# A minibinder for a TIGR00725 family protein

We begin with a helical minibinder of 82 residues, which lies across strands, loops and helices of its target, a TIGR00725 family protein.

The target: MRYVAVVGSGECSPEIGSLAYEVGKELARRNAVVLCGGRGGVMAEVARGVREEGGVVIGILPGTSRTEGNPHLSFSLPTGLGEARNAVIACAADVLIAVGGGYGTLSEVALALKRGKKVIGLAFSFPDVPGVIPASTPAEAVDLAFSP

The starting design: HRHLSSDERIDRLQRAFDRLAPLMGEDSREFLRSAIEALREIFRQNGPDSELARFVLGLMRMMTRIHQGEDVDFEELMREAR

Predicted complex (target, then binder):
């Protein structure tokens, strides 16, 4: 089973949200298990795309309540770690796809890169970060996530 | 363990967590309660020996150790869980 994290801001434009939604659908079609932070914005839109295609998405939540997850999660896994749960996401995933995002997203990218994980950027807000593989479309991002 | 029912596995986890709970702060106890309920749902839907159940159990064991103040080698724990 392949575990792919999708990271991005808890609030996003409709354009960024549409990219996350399509990434989720493509990942579900590949039978990936999707990991996300479980909250709003990109996290909610990727979860919606995964669920529409009958896939599995796990929300790794900052708090201690499963009810704080977005409504599209297959499973809500509370951590009680706050922002430190980003390290859990980066460690658990085989590959990370960053969609848009801000400093929270950048921190997850940095943690994943430090662990030698492949990181793909789709409309990623920090394109100059060394080691991030750019993708122009959701389908390309997912193809790169499954590439050797 | 491999042949225990979902309920038997959860009961064993619950008893282990009940022994830890008095040694932990309120937020950590809340985490433990919520984590067991999340795992119960995963076991029910996927079976306790599924690859997904083992993955999530590994994550929960790692997080429990963090709550206990232990140094955790995340990569080693995830390799063992998978």
């Amino acid at each position: 089973m392949r575990y792919v994290a999708v990271v991005g801001s808890g609030e996003c434009s409709p354009e960024i949200g549409s990219l996350a939604y399509e990434v989720g659908k493509e990942l579900a079609r590949r039978n990936a298990v999707v990991l996300c932070g479980g909250r709003g914005g990109v996290m909610a839109e990727v979860a919606r795309g995964v669920r529409e295609e009958g896939g599995v998405v796990i929300g790794i939540l900052p708090g201690t309540s499963r009810t704080e997850g977005n409504p599209h999660l297959s499973f809500s896994l509370p951590t009680g770690l706050g922002e430190a749960r980003n390290a859990v996401i980066a460690c658990a995933a085989d590959v990370l796809i960053a969609v848009g995002g801000g400093y929270g997203t950048l921190s997850e990218v940095a943690l994943a890169l430090k662990r030698g994980k492949k990181v793909i950027g789709l409309a990623f807000s920090f394109p100059d970060v060394p080691g991030v593989i750019p993708a122009s479309t959701p389908a390309e991002a997912v193809d790169l996530a499954f590439s050797p | 363990h491999r042949h225990l029912s979902s309920d038997e596995r959860i009961d064993r986890l619950q008893r282990a967590f009940d022994r830890l709970a008095p040694l932990m702060g309120e937020d950590s106890r809340e985490f433990l309660r919520s984590a067991i309920e999340a795992l119960r749902e995963i076991f029910r839907q996927n079976g306790p020996d599924s690859e997904l159940a083992r993955f999530v159990l590994g994550l929960m064991r790692m997080m429990t150790r963090i709550h206990q103040g232990e140094d955790v080698d995340f990569e080693e724990l995830m390799r063992e869980a998978r």

All structures and binding effects here are computed predictions, and none is an experimental measurement.

The binder's second helix runs past target Thr64, Arg66, Phe75 and Pro78. Its third covers a largely hydrophobic surface that includes target Leu35, Leu77 and Val88. Its fourth rests against target Ala87, Cys91 and Ala92.

Each step makes a few swaps in the best design so far, which we call the baseline. Residues belong to the binder unless I mark them as the target's.

## The third helix and its neighbours

We start with E30D/F55L. Glu30 hydrogen-bonds to target Thr64, and Phe55 sits among target Tyr3, Leu35 and Ala92. Carrying these swaps, the binder forms a predicted interaction that is weaker than the baseline's. The binder shifts, Asp30 loses the hydrogen bond, and Leu55 meets target Tyr3 and Val33 instead. Both new side chains may be too short for the original contacts.

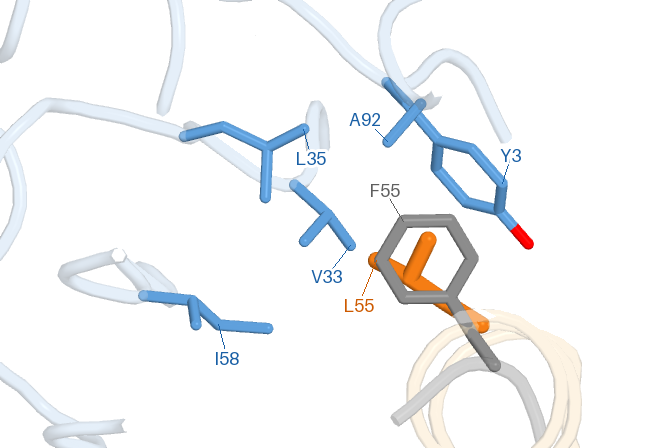
F55L beside target Tyr3, Leu35 and Ala92, with the old side chain gray, the new one orange and target residues blue. Here and below, any dashes link polar atoms that lie close in one sampled model; only those that persist from model to model count as bonds in the text.

Next is E51W/V56L. Glu51 rests on target Met1, and Val56 on target Leu77. Given this pair, the binder is predicted to bind far worse. It has no reliable modelled position, so crowding by the larger side chains is only a guess.

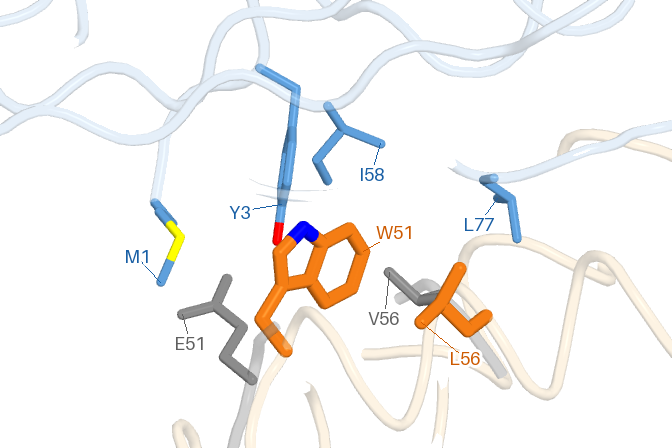
E51W/V56L laid onto the baseline pose, near target Met1 and Leu77.

Now take S34T/Q45M/L52H/F74I. Ser34 hydrogen-bonds to the backbone of target Thr64, Gln45 touches target Phe75, Leu52 grazes target Val33 and Ile58, and Phe74 lies on target Ala87 and Cys91. Judged against the baseline, this variant's predicted hold is far looser. Its placement is uncertain, and we cannot single out one swap.

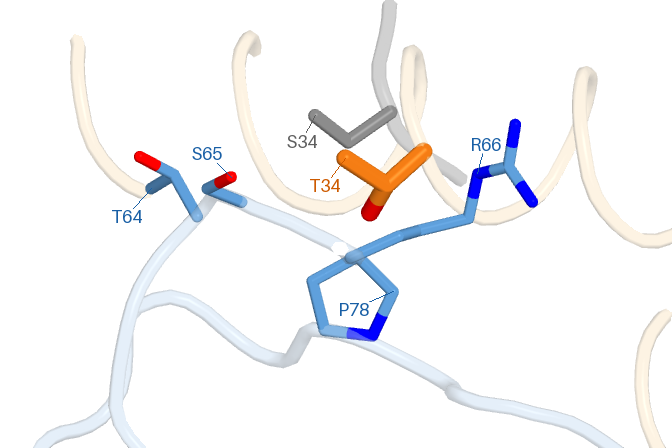
S34T laid onto the baseline pose, near target Thr64, Arg66 and Pro78.

In I42L/F55N/L59M, Phe55 changes along with Ile42 and Leu59, which touch target Phe75 and Leu77 respectively. The variant's predicted engagement fades sharply. No dependable arrangement emerges, though a small, polar asparagine seems poorly suited to the hydrophobic patch around target Leu35.

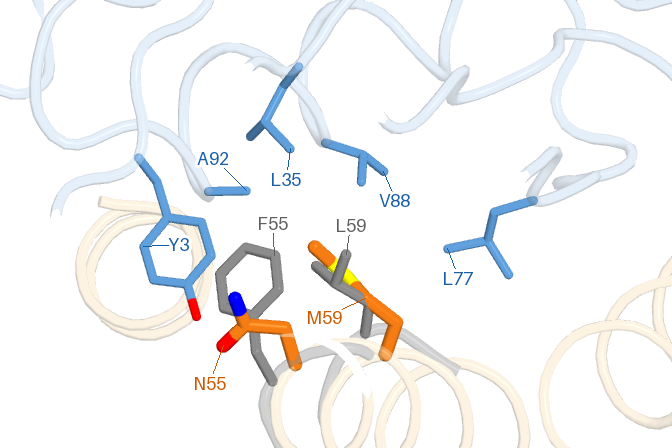
F55N/L59M laid onto the baseline pose, near target Tyr3, Leu35 and Leu77.

Then comes N46M/V56W/M60K. Asn46 skims target Phe75, while Val56 and Met60 both contact target Leu77. With these swaps, the predicted interaction is much weaker than the baseline's. Trp56 spreads across target Ile58, Phe75, Ser76 and Leu77, but Met46 and Lys60 find no lasting partner, and Phe31 leaves target Pro78 and Thr79. The big ring may disturb neighbouring packing, and lysine may be too polar here.

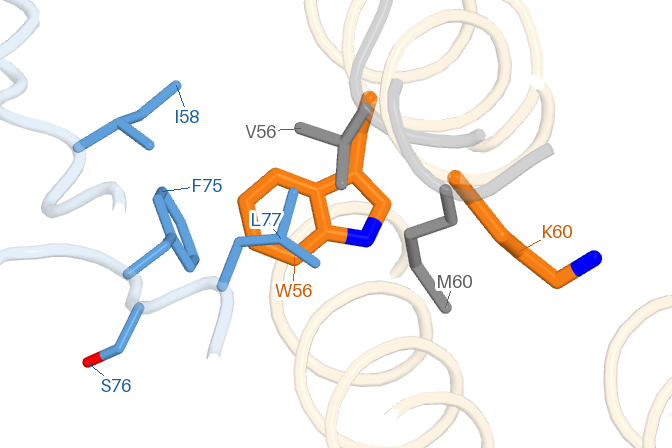
V56W/M60K with target Ile58, Phe75, Ser76 and Leu77.

## The flanking helices and the tail

Consider F31Y/N46L/E75L. Phe31 lies against target Pro78 and Thr79. Asn46 only just reaches target Phe75, as Glu75 does target Cys91 and Arg115. Given these swaps, the binder is expected to bind worse. Tyr31 keeps the old contacts, Leu46 settles against target Phe75, and Leu75 stays peripheral, so the contacts don't explain the decline.

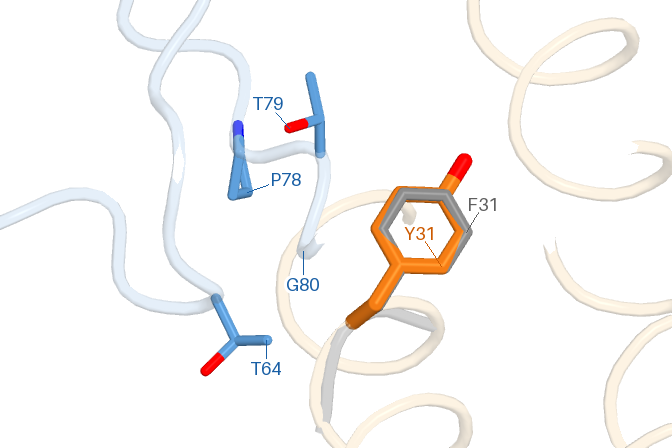
F31Y with target Thr64, Pro78, Thr79 and Gly80.

F55I/R82V changes two residues that share target Tyr3 and Ala92. Arg82, at the binder's tail, also forms a salt bridge with target Asp94. Against the baseline, the modelled hold is much looser. There is no trustworthy pose to inspect, but losing the ring, the charge pair or both could account for it.

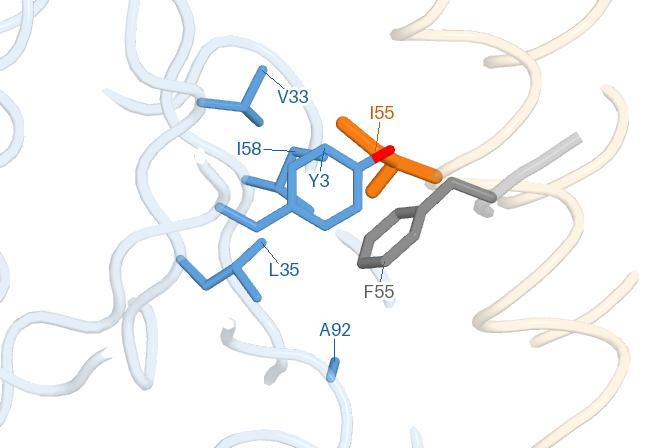
F55I with target Tyr3, Leu35 and Ala92.

## Along the target's strands

With E51V/V56L, we return to the residues touching target Met1 and Leu77. Computed engagement falls away steeply, and the binder finds no clear seat. Both variants containing Leu56 fare badly, which casts suspicion on it, but both also remove Glu51.

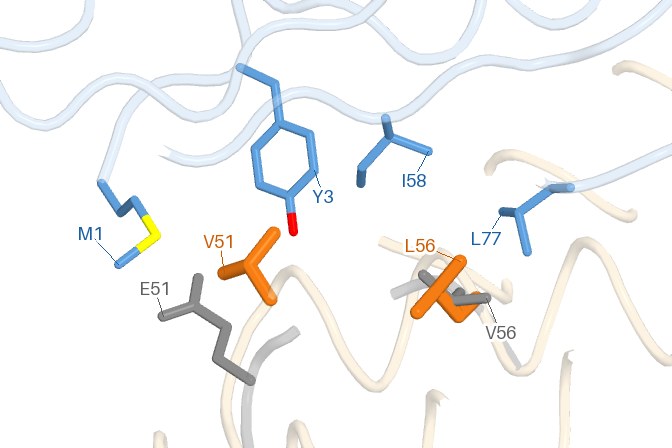
E51V/V56L with target Met1, Tyr3, Ile58 and Leu77.

Our next step is A38L/Q45G/F55V. Ala38 lightly brushes target Arg66, Ser76 and Leu77, Gln45 meets target Phe75, and Phe55 covers target Leu35. Carrying these swaps, the binder forms a far weaker predicted interaction. Its position is unresolved. Leucine may crowd the interface, glycine may loosen the helix, and valine may leave a gap.

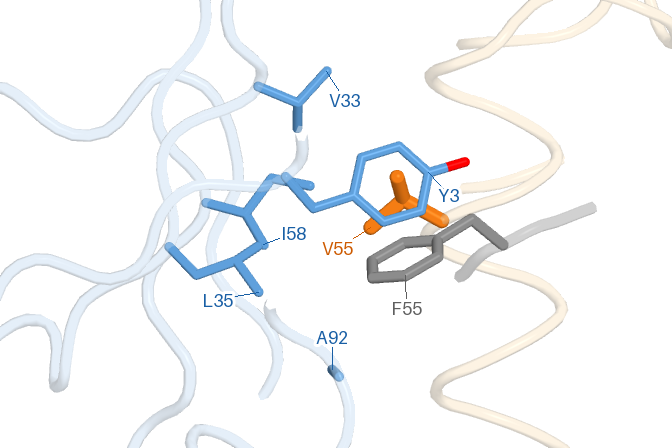
F55V with target Tyr3, Leu35 and Ala92.

Now we have E51L/M60F/M63Y/E75Y. Both methionines touch target Leu77, and Met63 also reaches target Thr79. Glu51 lies on target Met1, and Glu75 near target Arg115. The binder is expected to bind much worse. No convincing complex appears; perhaps rigid rings cannot fit where flexible methionines do.

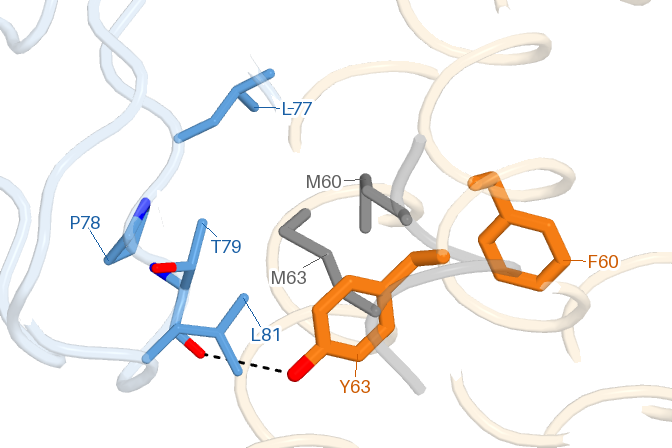
M60F/M63Y with target Leu77, Pro78, Thr79 and Leu81.

L59I/E75Q alters the leucine on target Leu77 and the glutamate grazing target Cys91 and Arg115. Judged against the baseline, the predicted hold is about the same, so we keep the starting design. Ile59 makes only faint contact, Gln75 makes none that lasts, and Met63 moves from target Leu77 to target Leu81 and Val88. Close packing at position 59 appears dispensable.

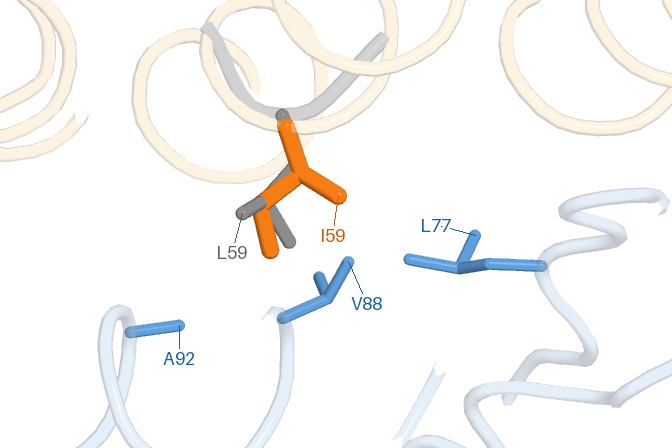
L59I with target Leu77, Val88 and Ala92.

In E37A/F55P, we replace the glutamate lying along target Arg66 and the ring beside target Tyr3. Modelled engagement fades severely, leaving no reliable pose. Proline lacks both the aromatic surface and the backbone hydrogen a helix needs, a plausible cause, although losing Glu37 may contribute.

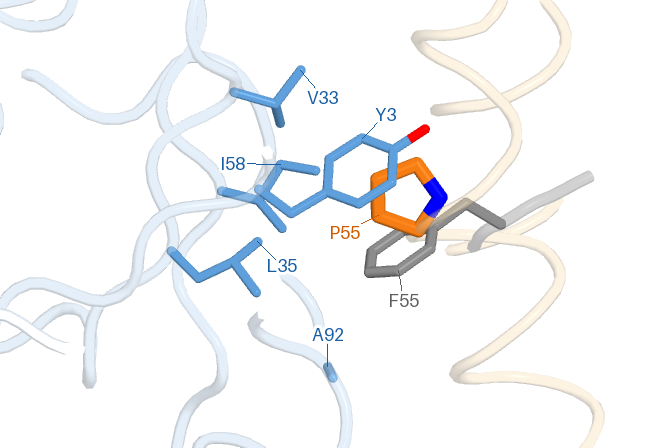
F55P with target Tyr3, Leu35 and Ala92.

## The fourth helix and the wider interface

Take D27P/F74M/E75D. Asp27 skims target Thr64, Phe74 rests on target Ala87 and Cys91, and Glu75 hardly reaches target Arg115. Carrying these swaps, the binder forms a stronger predicted interaction, and this becomes our baseline. Asp75 now makes a salt bridge with target Arg115, while Pro27 and Met74 keep their predecessors' contacts. The shorter acid may position its charge better, but this step doesn't isolate it.

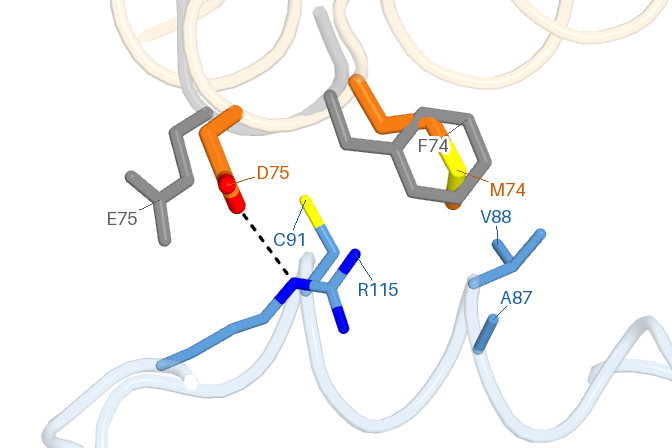
F74M/E75D with target Ala87, Val88, Cys91 and Arg115.

From there we try F55Y/M74F. Phe55 still touches target Tyr3, Leu35 and Ala92, and Met74 target Ala87 and Cys91. Given this pair, the binder is predicted to bind better, so we carry both forward. Tyr55 preserves the ring's packing and adds a hydrogen bond to the backbone of target Ala92, which may help. Yet Phe74 has no steady contact, Ser34 loses its hydrogen bond, and Glu41 loses its salt bridge to target Arg66, so the contacts explain the gain only partly.

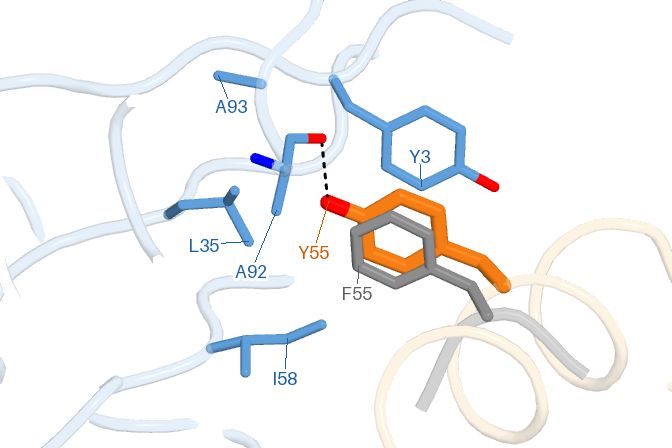
F55Y with target Tyr3, Leu35, Ile58 and Ala92.

Next is S34A/E41R/Y55F/F74M. Ser34 now lies on target Leu77 and Pro78, and Glu41 on target Phe75. Tyr55 bonds to target Ala92, while Phe74 is unengaged. Judged against the baseline, the predicted hold is firmer, and we adopt all four swaps. Ala34 adds contact with target Arg66, and Arg41 hydrogen-bonds to the backbone of target Ser74. Phe55 gives up the hydrogen bond but reaches target Ile58, and Met74 fits against target Ala87, Val88 and Cys91.

Notice that Y55F/F74M undoes the previous step, so the net gain over both steps belongs to S34A/E41R together. Alanine probably suits a close helical contact, and arginine has the reach to find a backbone oxygen.

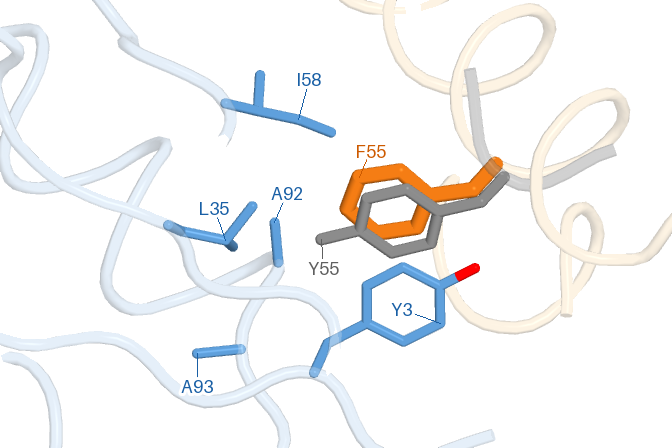
Y55F with target Tyr3, Leu35, Ile58 and Ala92.

Then comes I42L/L59F/D75Q. Ile42 touches target Phe75, Leu59 now only brushes the surface around target Leu77, and Asp75 pairs with target Arg115. Engagement is predicted to fade sharply, so the baseline stands. Leu42 keeps its partner, Phe59 presses on target Ile60, Leu77 and Val88, and Gln75 trades the salt bridge for a bond to that arginine's backbone. Meanwhile Ala34, Met62 and Met78 lose contacts. The ring may wedge the surfaces apart, and the missing charge may also cost.

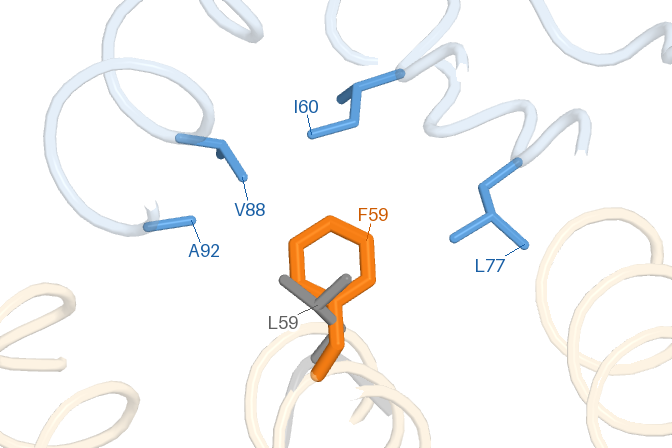
L59F with target Ile60, Leu77, Val88 and Ala92.

F31Y/F55I changes the ring over target Leu77, Pro78 and Thr79, and the ring among target Tyr3, Leu35, Ile58 and Ala92. With this pair, the predicted interaction is far weaker than the baseline's. The pose is uncertain, but each swap also appears in an earlier setback, so either may be unwelcome.

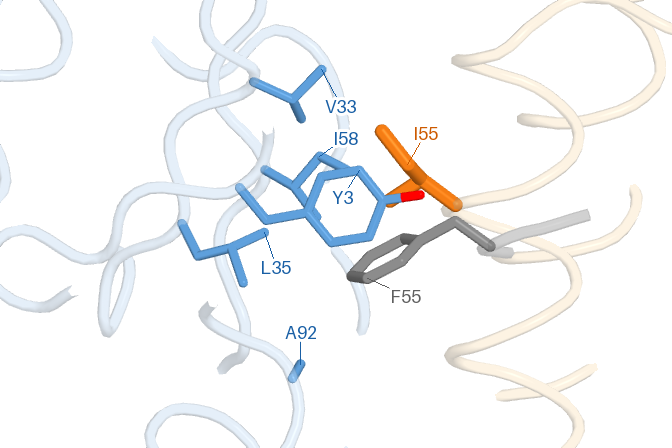
F55I with target Tyr3, Leu35, Ile58 and Ala92.

## The whole interface

The best design overall is the start plus D27P/S34A/E41R/F74M/E75D. It is predicted to bind far better than the start, with a confidently modelled interface.

Its sequence: HRHLSSDERIDRLQRAFDRLAPLMGEPSREFLRAAIEALRRIFRQNGPDSELARFVLGLMRMMTRIHQGEDVDMDELMREAR

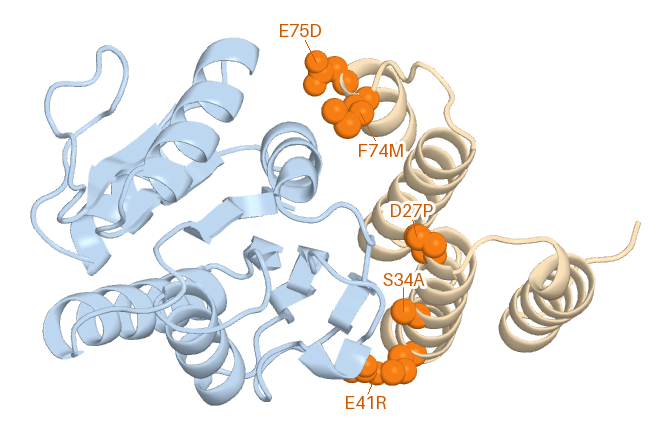
The final complex, with the target pale blue, the binder pale orange and side chains that differ from the start as orange spheres.

So what does this target want? The predictions favor an aromatic ring at binder position 55, phenylalanine or tyrosine, against target Tyr3, Leu35 and Ala92. Phe31, Ile42, Met62, Met63, Ile66, Met74 and Met78 extend the hydrophobic contact. Around it, the favored design has a small Ala34, a long Arg41 reaching the target's backbone, and salt bridges from Glu37, Asp75 and Arg82 to target Arg66, Arg115 and Asp94 respectively.

The predictions disfavor nonaromatic residues at 55, larger ones at 56, rings at 59, 60 or 63, and tyrosine at 31. Those swaps always come with others, so each warning is an inference, best supported at position 55.